Student: The target is a putative zinc-binding protein from Pseudodesulfovibrio: MAGDPKFAKLIFSCSGCADVGEIADQTARRLTRDGVGRMFCLASMAAGIEKKIKIAQDADKVLVMDGCPLDCASKTLAAADIPWTARLRMTDQGFDKGESPATPERIDLAADIARKAFES

The starting binder is a nanobody, numbered sequentially along its chain: QVQLQESGGGLVQPGGSLRLSCAASGDISSDDYMGWYRQAPGHQRELVAVKISEDRAIYTESVKGRFTISRDNARKMVYLQMNSLKPEDTAVYYCNALDLRRALLGEPDASYWGQGTQVTVSS

A model of the two together, with the target as the first chain:
């Protein structure tokens, strides 16, 4: 039986305080508003909320977006046994930590890359 | 394994024009993103323009209508036509390329930078 289509495409983002973490977070929210996928609660994965973990494990596609090489979002999903189908890191896209404010144009660029990650 | 070389910077009066060029060598695909960033002294590096497809580009608000990014995939070139230049446009302009396939695979170092070219707008 297929999972709930409401949760077929999930997006998790880093919620750290760094500017590149903000880019990841704002991009996830942008993708949700645009109907590309649904931003899901990273904190509930870390907190071990079983119902939400099951929803995430049953998703067709999971995009995880980290800000920097610490990979906090990816590590959180791994610890909860949630696989991803795509993973992006903002610092791999030309955004240097501490030097990349979350401007509209940077979020536009990150969102374009993220849409392509979902389509592949 | 991508090298980028900028050219076309210089000194120009307010209201003037310059055309920056960036030559890419190495393993760059027509699907990769190429663009321009700039950094003025005492400021963070700012995204200026990025060519994301043949039909679409991203611009920072302050340059819309004045700057145009274009790309010649056969020659592996990206250009920035800068019109109606203002003193606020004074900066070092850096060419950037993003290896989209490596970025989508989550591989490190998917982004490449040129050495920069100085643009000075002064009366």
């Amino acid at each position: 039986m297929a999972g709930d289509p409401k949760f077929a495409k999930l997006i998790f983002s880093c919620s750290g305080c760094a500017d590149v973490g903000e880019i990841a977070d704002q991009t996830a929210r942008r993708l949700t508003r645009d109907g590309v996928g649904r931003m899901f609660c990273l904190a509930s994965m870390a907190a071990g909320i079983e119902k939400k973990i099951k929803i995430a494990q049953d998703a067709d596609k999971v995009l995880v977006m980290d800000g920097c090489p610490l990979d906090c979002a990816s590590k959180t999903l791994a610890a909860a046994d949630i696989p991803w189908t795509a993973r992006l890191r903002m610092t791999d896209q030309g955004f240097d930590k501490g030097e990349s404010p979350a401007t509209p144009e940077r979020i536009d660029l990150a969102a374009d890359i993220a849409r392509k990650a979902f389509e592949s | 394994q991508v090298q980028l070389q900028e050219s076309g910077g210089g000194l120009v009066q307010p209201g003037g024009s310059l055309r920056l060029s960036c030559a890419a060598s190495g393993d760059i695909s027509s699907d990769d993103y190429m663009g321009w960033y700039r950094q003025a002294p005492g400021h963070q590096r700012e995204l200026v323009a990025v060519k994301i497809s043949e039909d679409r580009a991203i611009y920072t608000e302050s340059v819309k209508g004045r700057f145009t990014i274009s790309r010649d995939n056969a020659r592996k070139m990206v250009y920035l036509q800068m019109n109606s230049l203002k003193p606020e446009d004074t900066a070092v302009y850096y060419c950037n390329a993003l290896d989209l396939r490596r970025a989508l695979l989550g591989e490190p170092d998917a982004s490449y930078w040129g050495q920069g070219t100085q643009v000075t707008v002064s009366s």

Where do they meet?

Tutor: Mainly along the target helix carrying E105, R106, D108, L109, D112, I113, K116 and A117, with D92, Q93, G94 and a neighbouring loop alongside. All structures and outcomes here are computed, and none is measured. Each variant is compared with the parent, the best design so far.

Student: Binder L100, in CDR3, rests against target I113 and K116, while G106 grazes target R87, R89 and D92. If L100S+G106E were the only difference, would predicted binding stay the same?

Tutor: No, it falls sharply, and no reliable complex emerges. Losing a hydrophobic side chain or replacing a flexible glycine could each be responsible.

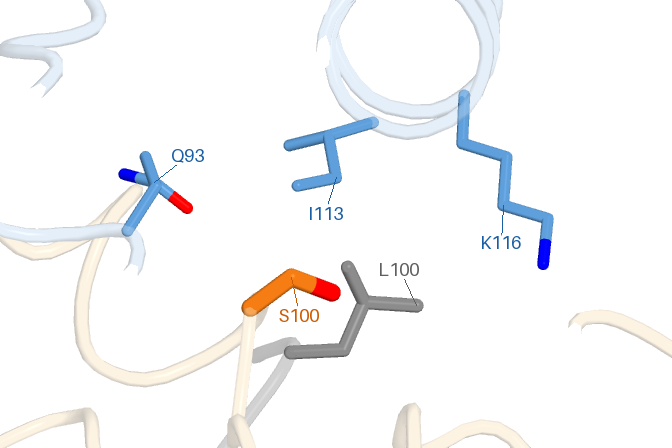
L100S near target Q93, I113 and K116, with the old side chain gray, the new one orange and target residues blue. Here and below, any dashes link polar atoms that lie close in one sampled model; the text goes by what most predictions agree on, which may be fewer bonds.

Student: Binder P108 skims target D92, and G106 lies as before. Would I regret ordering G106D+P108F?

Tutor: Probably; predicted binding is far worse, with no dependable placement. Glycine and proline both shape backbones, so CDR3 may lose its conformation.

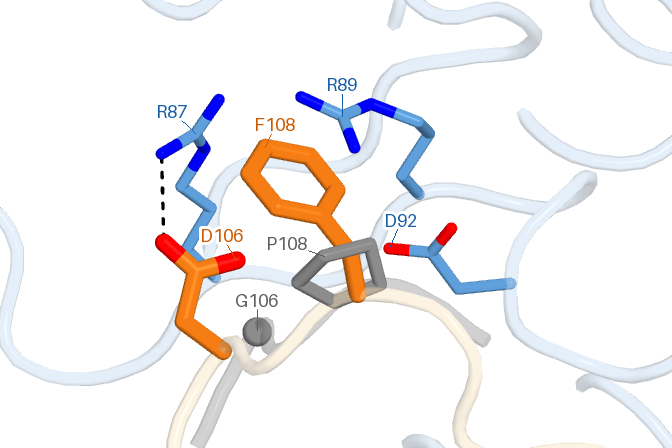
G106D+P108F near target R87, R89 and D92.

Student: Back to the leucine against target I113 and K116. Does L100E alone improve binding?

Tutor: No, it is predicted to bind far worse, and its position becomes uncertain. Glutamate might pair with target K116, but the spot beside I113 seems to prefer a nonpolar side chain.

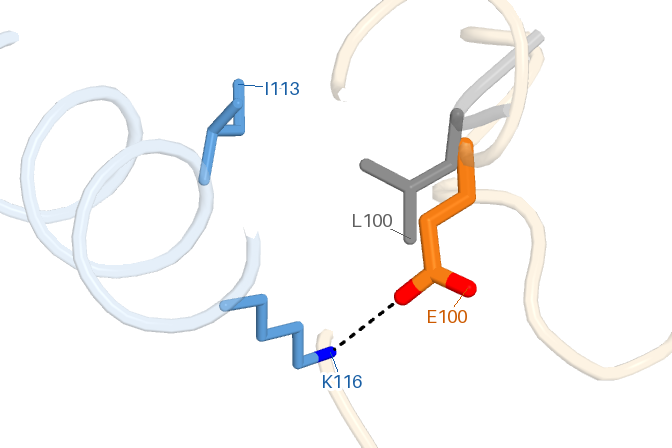
L100E near target I113 and K116.

Student: Binder Y33, in CDR1, lies against target L109, I113 and K116 and hydrogen-bonds to D112 and K116. Is Y33V a good or bad idea?

Tutor: Bad idea; modelled binding drops. Valine only brushes target L109 and I113, presumably too short to replace the ring, and it has no hydroxyl for those hydrogen bonds.

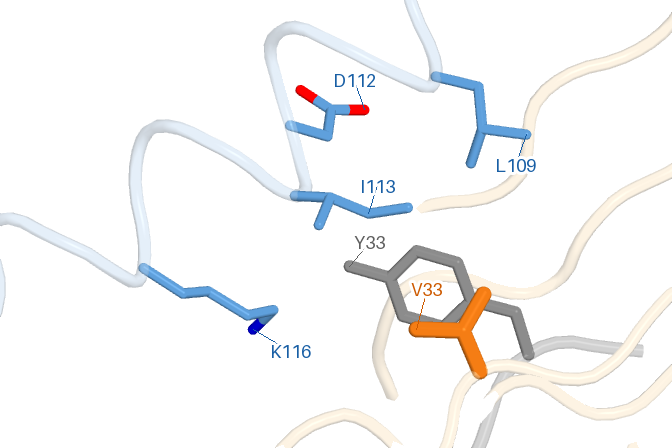
Y33V near target L109, D112, I113 and K116.

Student: Binder I52, in CDR2, sits against target D112, and S111, in CDR3, grazes target D92, Q93 and G94. Verdict on I52L+S111A?

Tutor: Predicted to be beneficial, so this becomes the parent. Both new residues keep the old contacts, which leaves the gain unexplained, and neither can be credited alone.

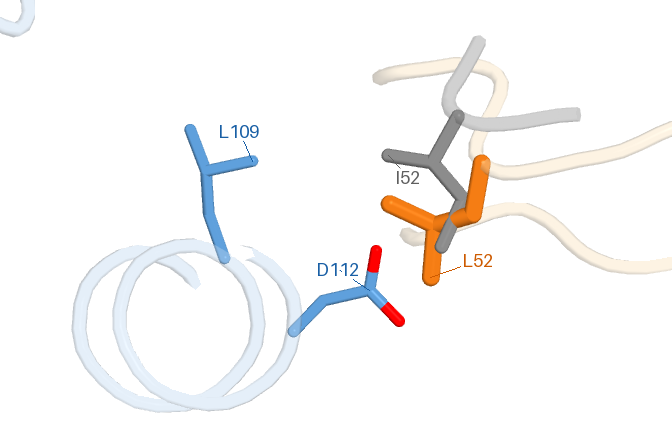
I52L near target L109 and D112.

Student: Binder E107 has only a glancing contact with target D92. With E107R as the sole change, would binding hold?

Tutor: Yes, the prediction is about the same, and the parent stays. Arginine is just as marginal to target D92, so charge here probably matters little.

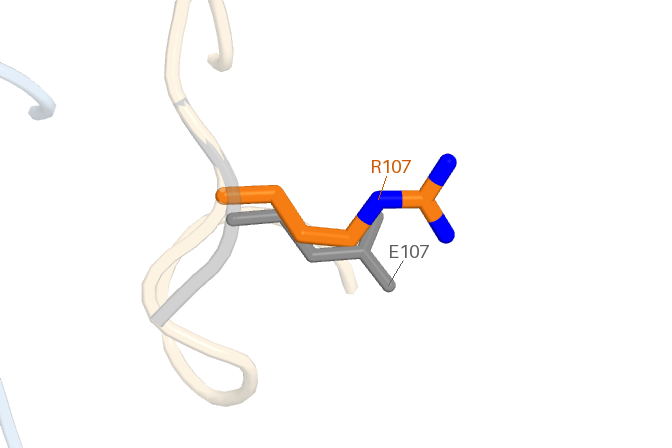
E107R, with no target residue close enough to draw.

Student: Binder V50 presses against target L109. Is V50I an order I'd regret?

Tutor: Not really; predicted binding hardly changes, so the parent stands. Isoleucine keeps the contact and binder L47 also reaches target L109, while binder R45 loses its salt bridge to target D96. The extra carbon seems merely tolerated.

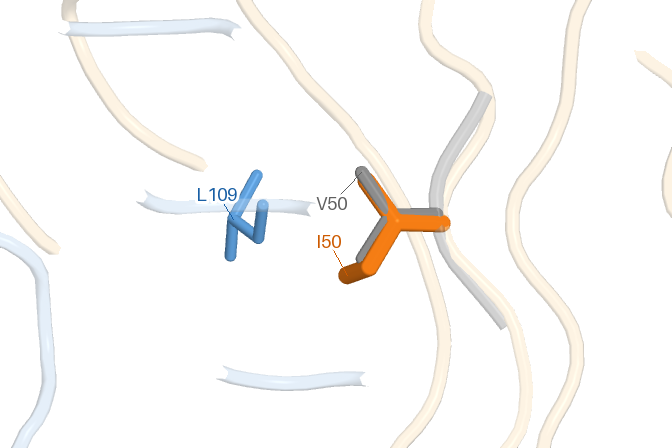
V50I beside target L109.

Student: Binder Y33 lies along the target helix, hydrogen-bonded to D112 and K116, and Y59 skims target E105. Does Y33E+Y59F bind better?

Tutor: No, far worse in the prediction, with no credible docking. I suspect position 33, since valine also hurts there, and glutamate would put a negative charge beside target D112.

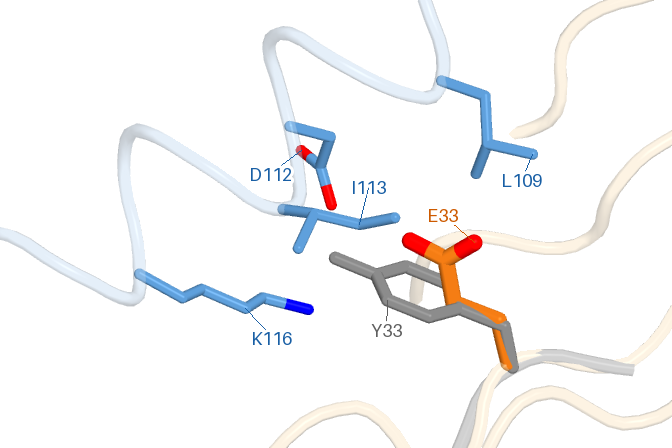
Y33E laid onto the earlier design's pose, near target L109, D112, I113 and K116.

Student: Binder S53 has no consistent target contact, and in this parent L100 only brushes target I113 and K116. Is S53D+L100M a good idea?

Tutor: Good idea; predicted affinity rises, giving a new parent. Binder D53 still has no steady partner, and M100 just grazes target I113. Binder L104 settles against target I113 and K116 and binder L47 against target L109, while binder Y33 loses some packing. That rearrangement may help, but either mutation could drive it.

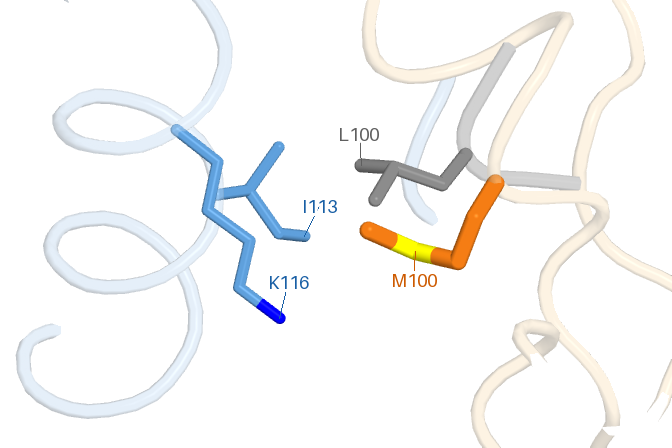
L100M near target I113 and K116.

Student: The backbone of binder G106 now hydrogen-bonds to target R87, and A111 skims target D92, Q93 and G94. Verdict on G106Y+A111V?

Tutor: Detrimental, by prediction. The tyrosine hydrogen-bonds to target D71 and R89 and lies against R87, L88 and R89, while the valine meets target G94. However, binder L47 loses target L109 and binder L104 loses target I113. Added bulk may shift the binder, so new contacts need not mean a gain.

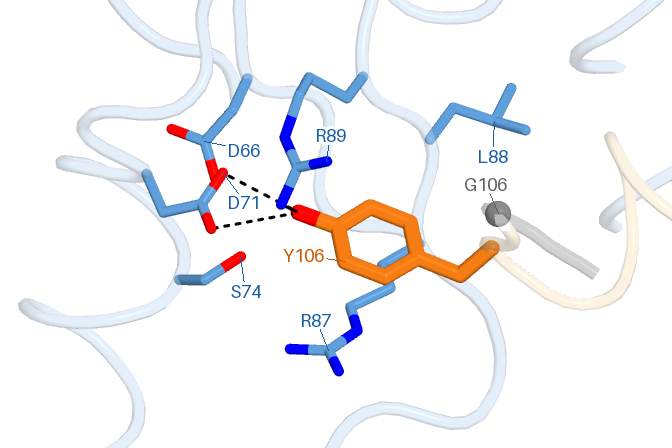
G106Y near target D71, R87, L88 and R89.

Student: Binder V50 still meets target L109, and Y59 is at the fringe of target E105. Would V50I+Y59F leave binding unchanged?

Tutor: Yes, it is predicted to stay about level, with the same contacts, so the parent remains. The hydroxyl at 59 looks dispensable, which points further to Y33E in the earlier pair.

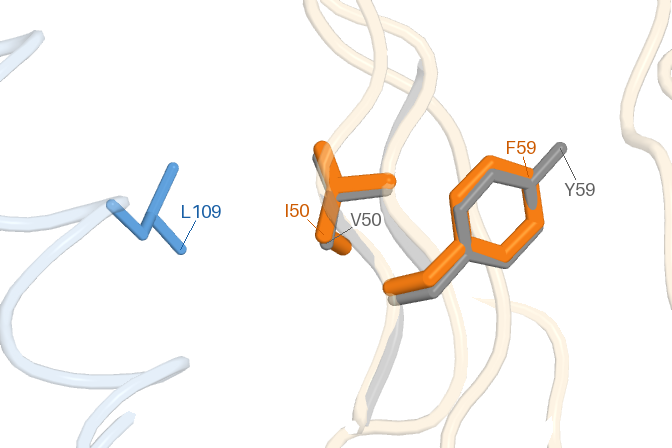
V50I+Y59F, with target L109 drawn.

Student: Binder I58 touches target E105, D108 and L109, and L98, in CDR3, leans on target Q93. Would I regret I58V+L98R?

Tutor: Probably; computed binding is much worse. Valine no longer reaches target L109. Arginine hydrogen-bonds to the backbone of target Q93, but binder L104 loses target I113 and K116. Lost hydrophobic packing plausibly outweighs the new bond, though the blame can't be divided.

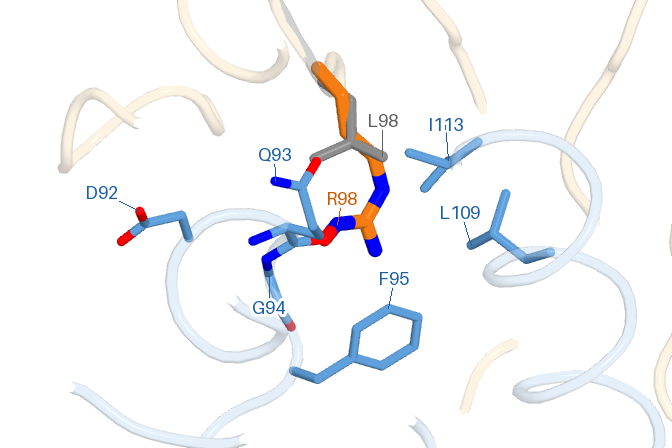
L98R near target D92, Q93, G94, F95, L109 and I113.

Student: With binder L98 against target Q93 and P108 grazing target R89 and D92, does L98S+P108L improve binding?

Tutor: No, predicted binding falls a long way. Serine scarcely reaches target Q93, the new leucine stays peripheral, and binder T60 loses its hydrogen bond to target E105. Thinner packing or a loop loosened without proline could explain it.

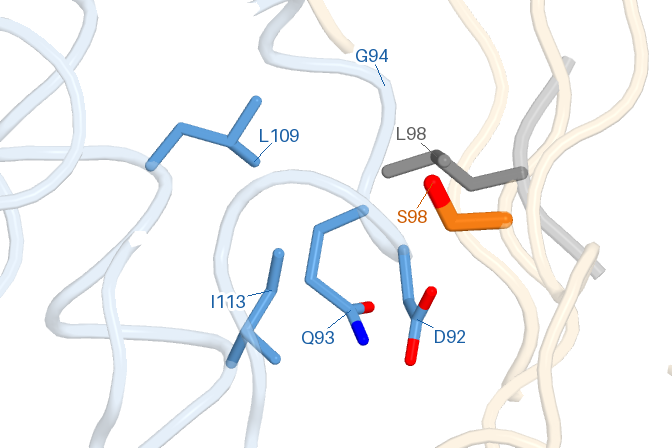
L98S near target D92, Q93, G94, L109 and I113.

Student: Binder R56 forms a salt bridge with target D112 but sits near the like-charged K116, and L98 touches target Q93. Good or bad idea, R56D+L98W?

Tutor: Bad idea; predicted binding drops steeply, leaving no trustworthy complex. Aspartate would trade attraction to target D112 for repulsion, and tryptophan may be too bulky.

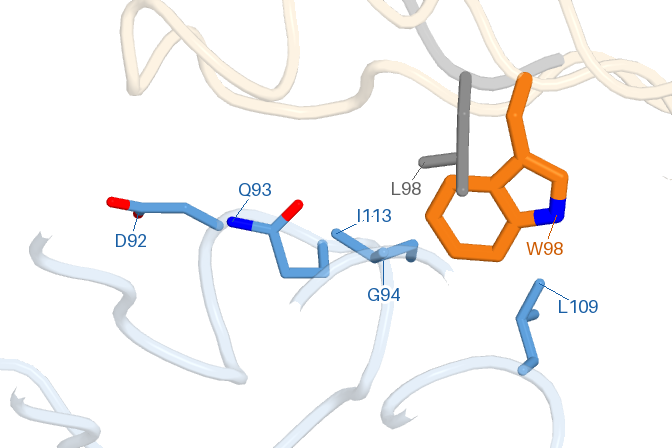
L98W near target D92, Q93, G94, L109 and I113.

Student: Binder A103, in CDR3, makes faint contact with target L88. Verdict on A103I?

Tutor: Beneficial in the prediction, and it becomes the parent. Isoleucine nestles against target D92 and Q93, and binder Y33 and M100 both close onto target I113, although Y33 gives up its hydrogen bond to target K116. The larger nonpolar side chain probably fills space that alanine leaves empty.

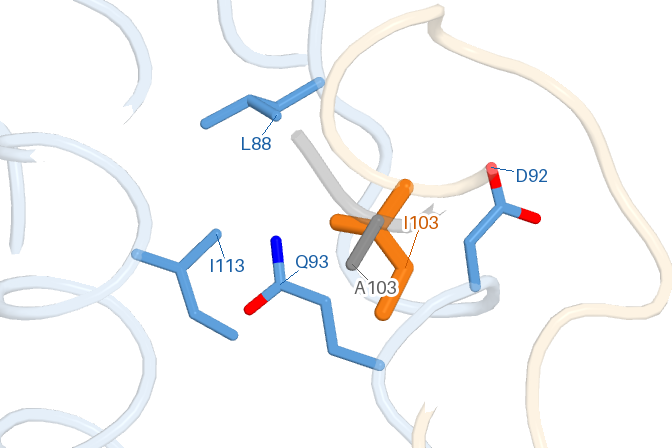
A103I near target L88, D92, Q93 and I113.

Student: Binder L98 still leans on target Q93. If L98G were the only difference, would binding stay the same?

Tutor: No, it is expected to decrease. Glycine makes no lasting contact, and binder Y33 loses packing with target D112 and K116. This mutation stands alone, so it suggests the leucine itself supports the interface.

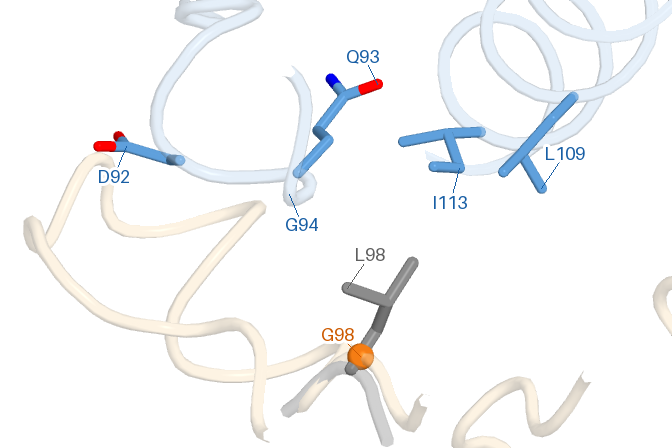
L98G near target D92, Q93, G94, L109 and I113.

Student: Besides L98 on target Q93, binder L105 skims target R87. Would I regret L98F+L105I?

Tutor: Probably; predicted binding is far worse. Phenylalanine reaches target Q93, G94 and L109, but binder I105 has no steady contact, I103 loses target D92, and L104 loses target K116. The ring or the branched isoleucine may displace CDR3.

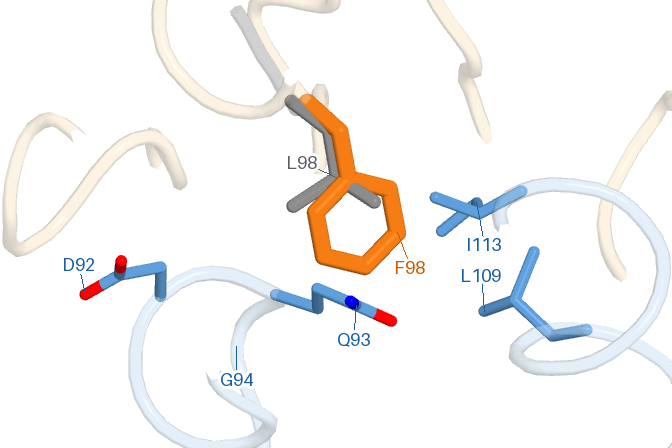
L98F near target D92, Q93, G94, L109 and I113.

Student: Which design comes out best?

Tutor: The one carrying I52L+S53D+L100M+A103I+S111A, predicted to bind far better than the start, with a confidently modelled interface: QVQLQESGGGLVQPGGSLRLSCAASGDISSDDYMGWYRQAPGHQRELVAVKLDEDRAIYTESVKGRFTISRDNARKMVYLQMNSLKPEDTAVYYCNALDMRRILLGEPDAAYWGQGTQVTVSS

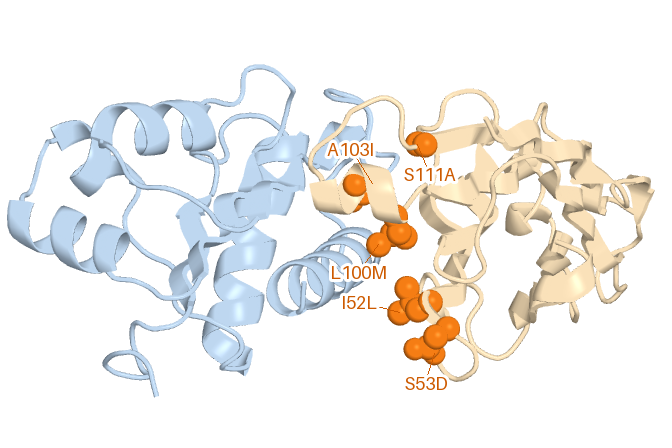
The whole final complex, with the target pale blue, the binder pale orange and side chains that differ from the start as orange spheres.

Student: So what does this target want from a binder?

Tutor: The predictions favor nonpolar cover for target L109 and I113, edged by polar partners. On the binder, that means tyrosine at 33, bonding to target D112, leucine or methionine at 100, and valine or isoleucine at 50. Beside target Q93, they favor leucine at 98 and isoleucine at 103. Binder R56, paired with target D112, and I58 look worth keeping, though neither is changed alone. Framework residues Q44, R45, L47, T60 and W113 also make contact but go untested.

Avoid shrinking binder Y33 or L98, or putting an acid at 33 or 100. Be wary of replacing G106 or P108, since every variant doing so is predicted to bind worse, though always alongside another mutation.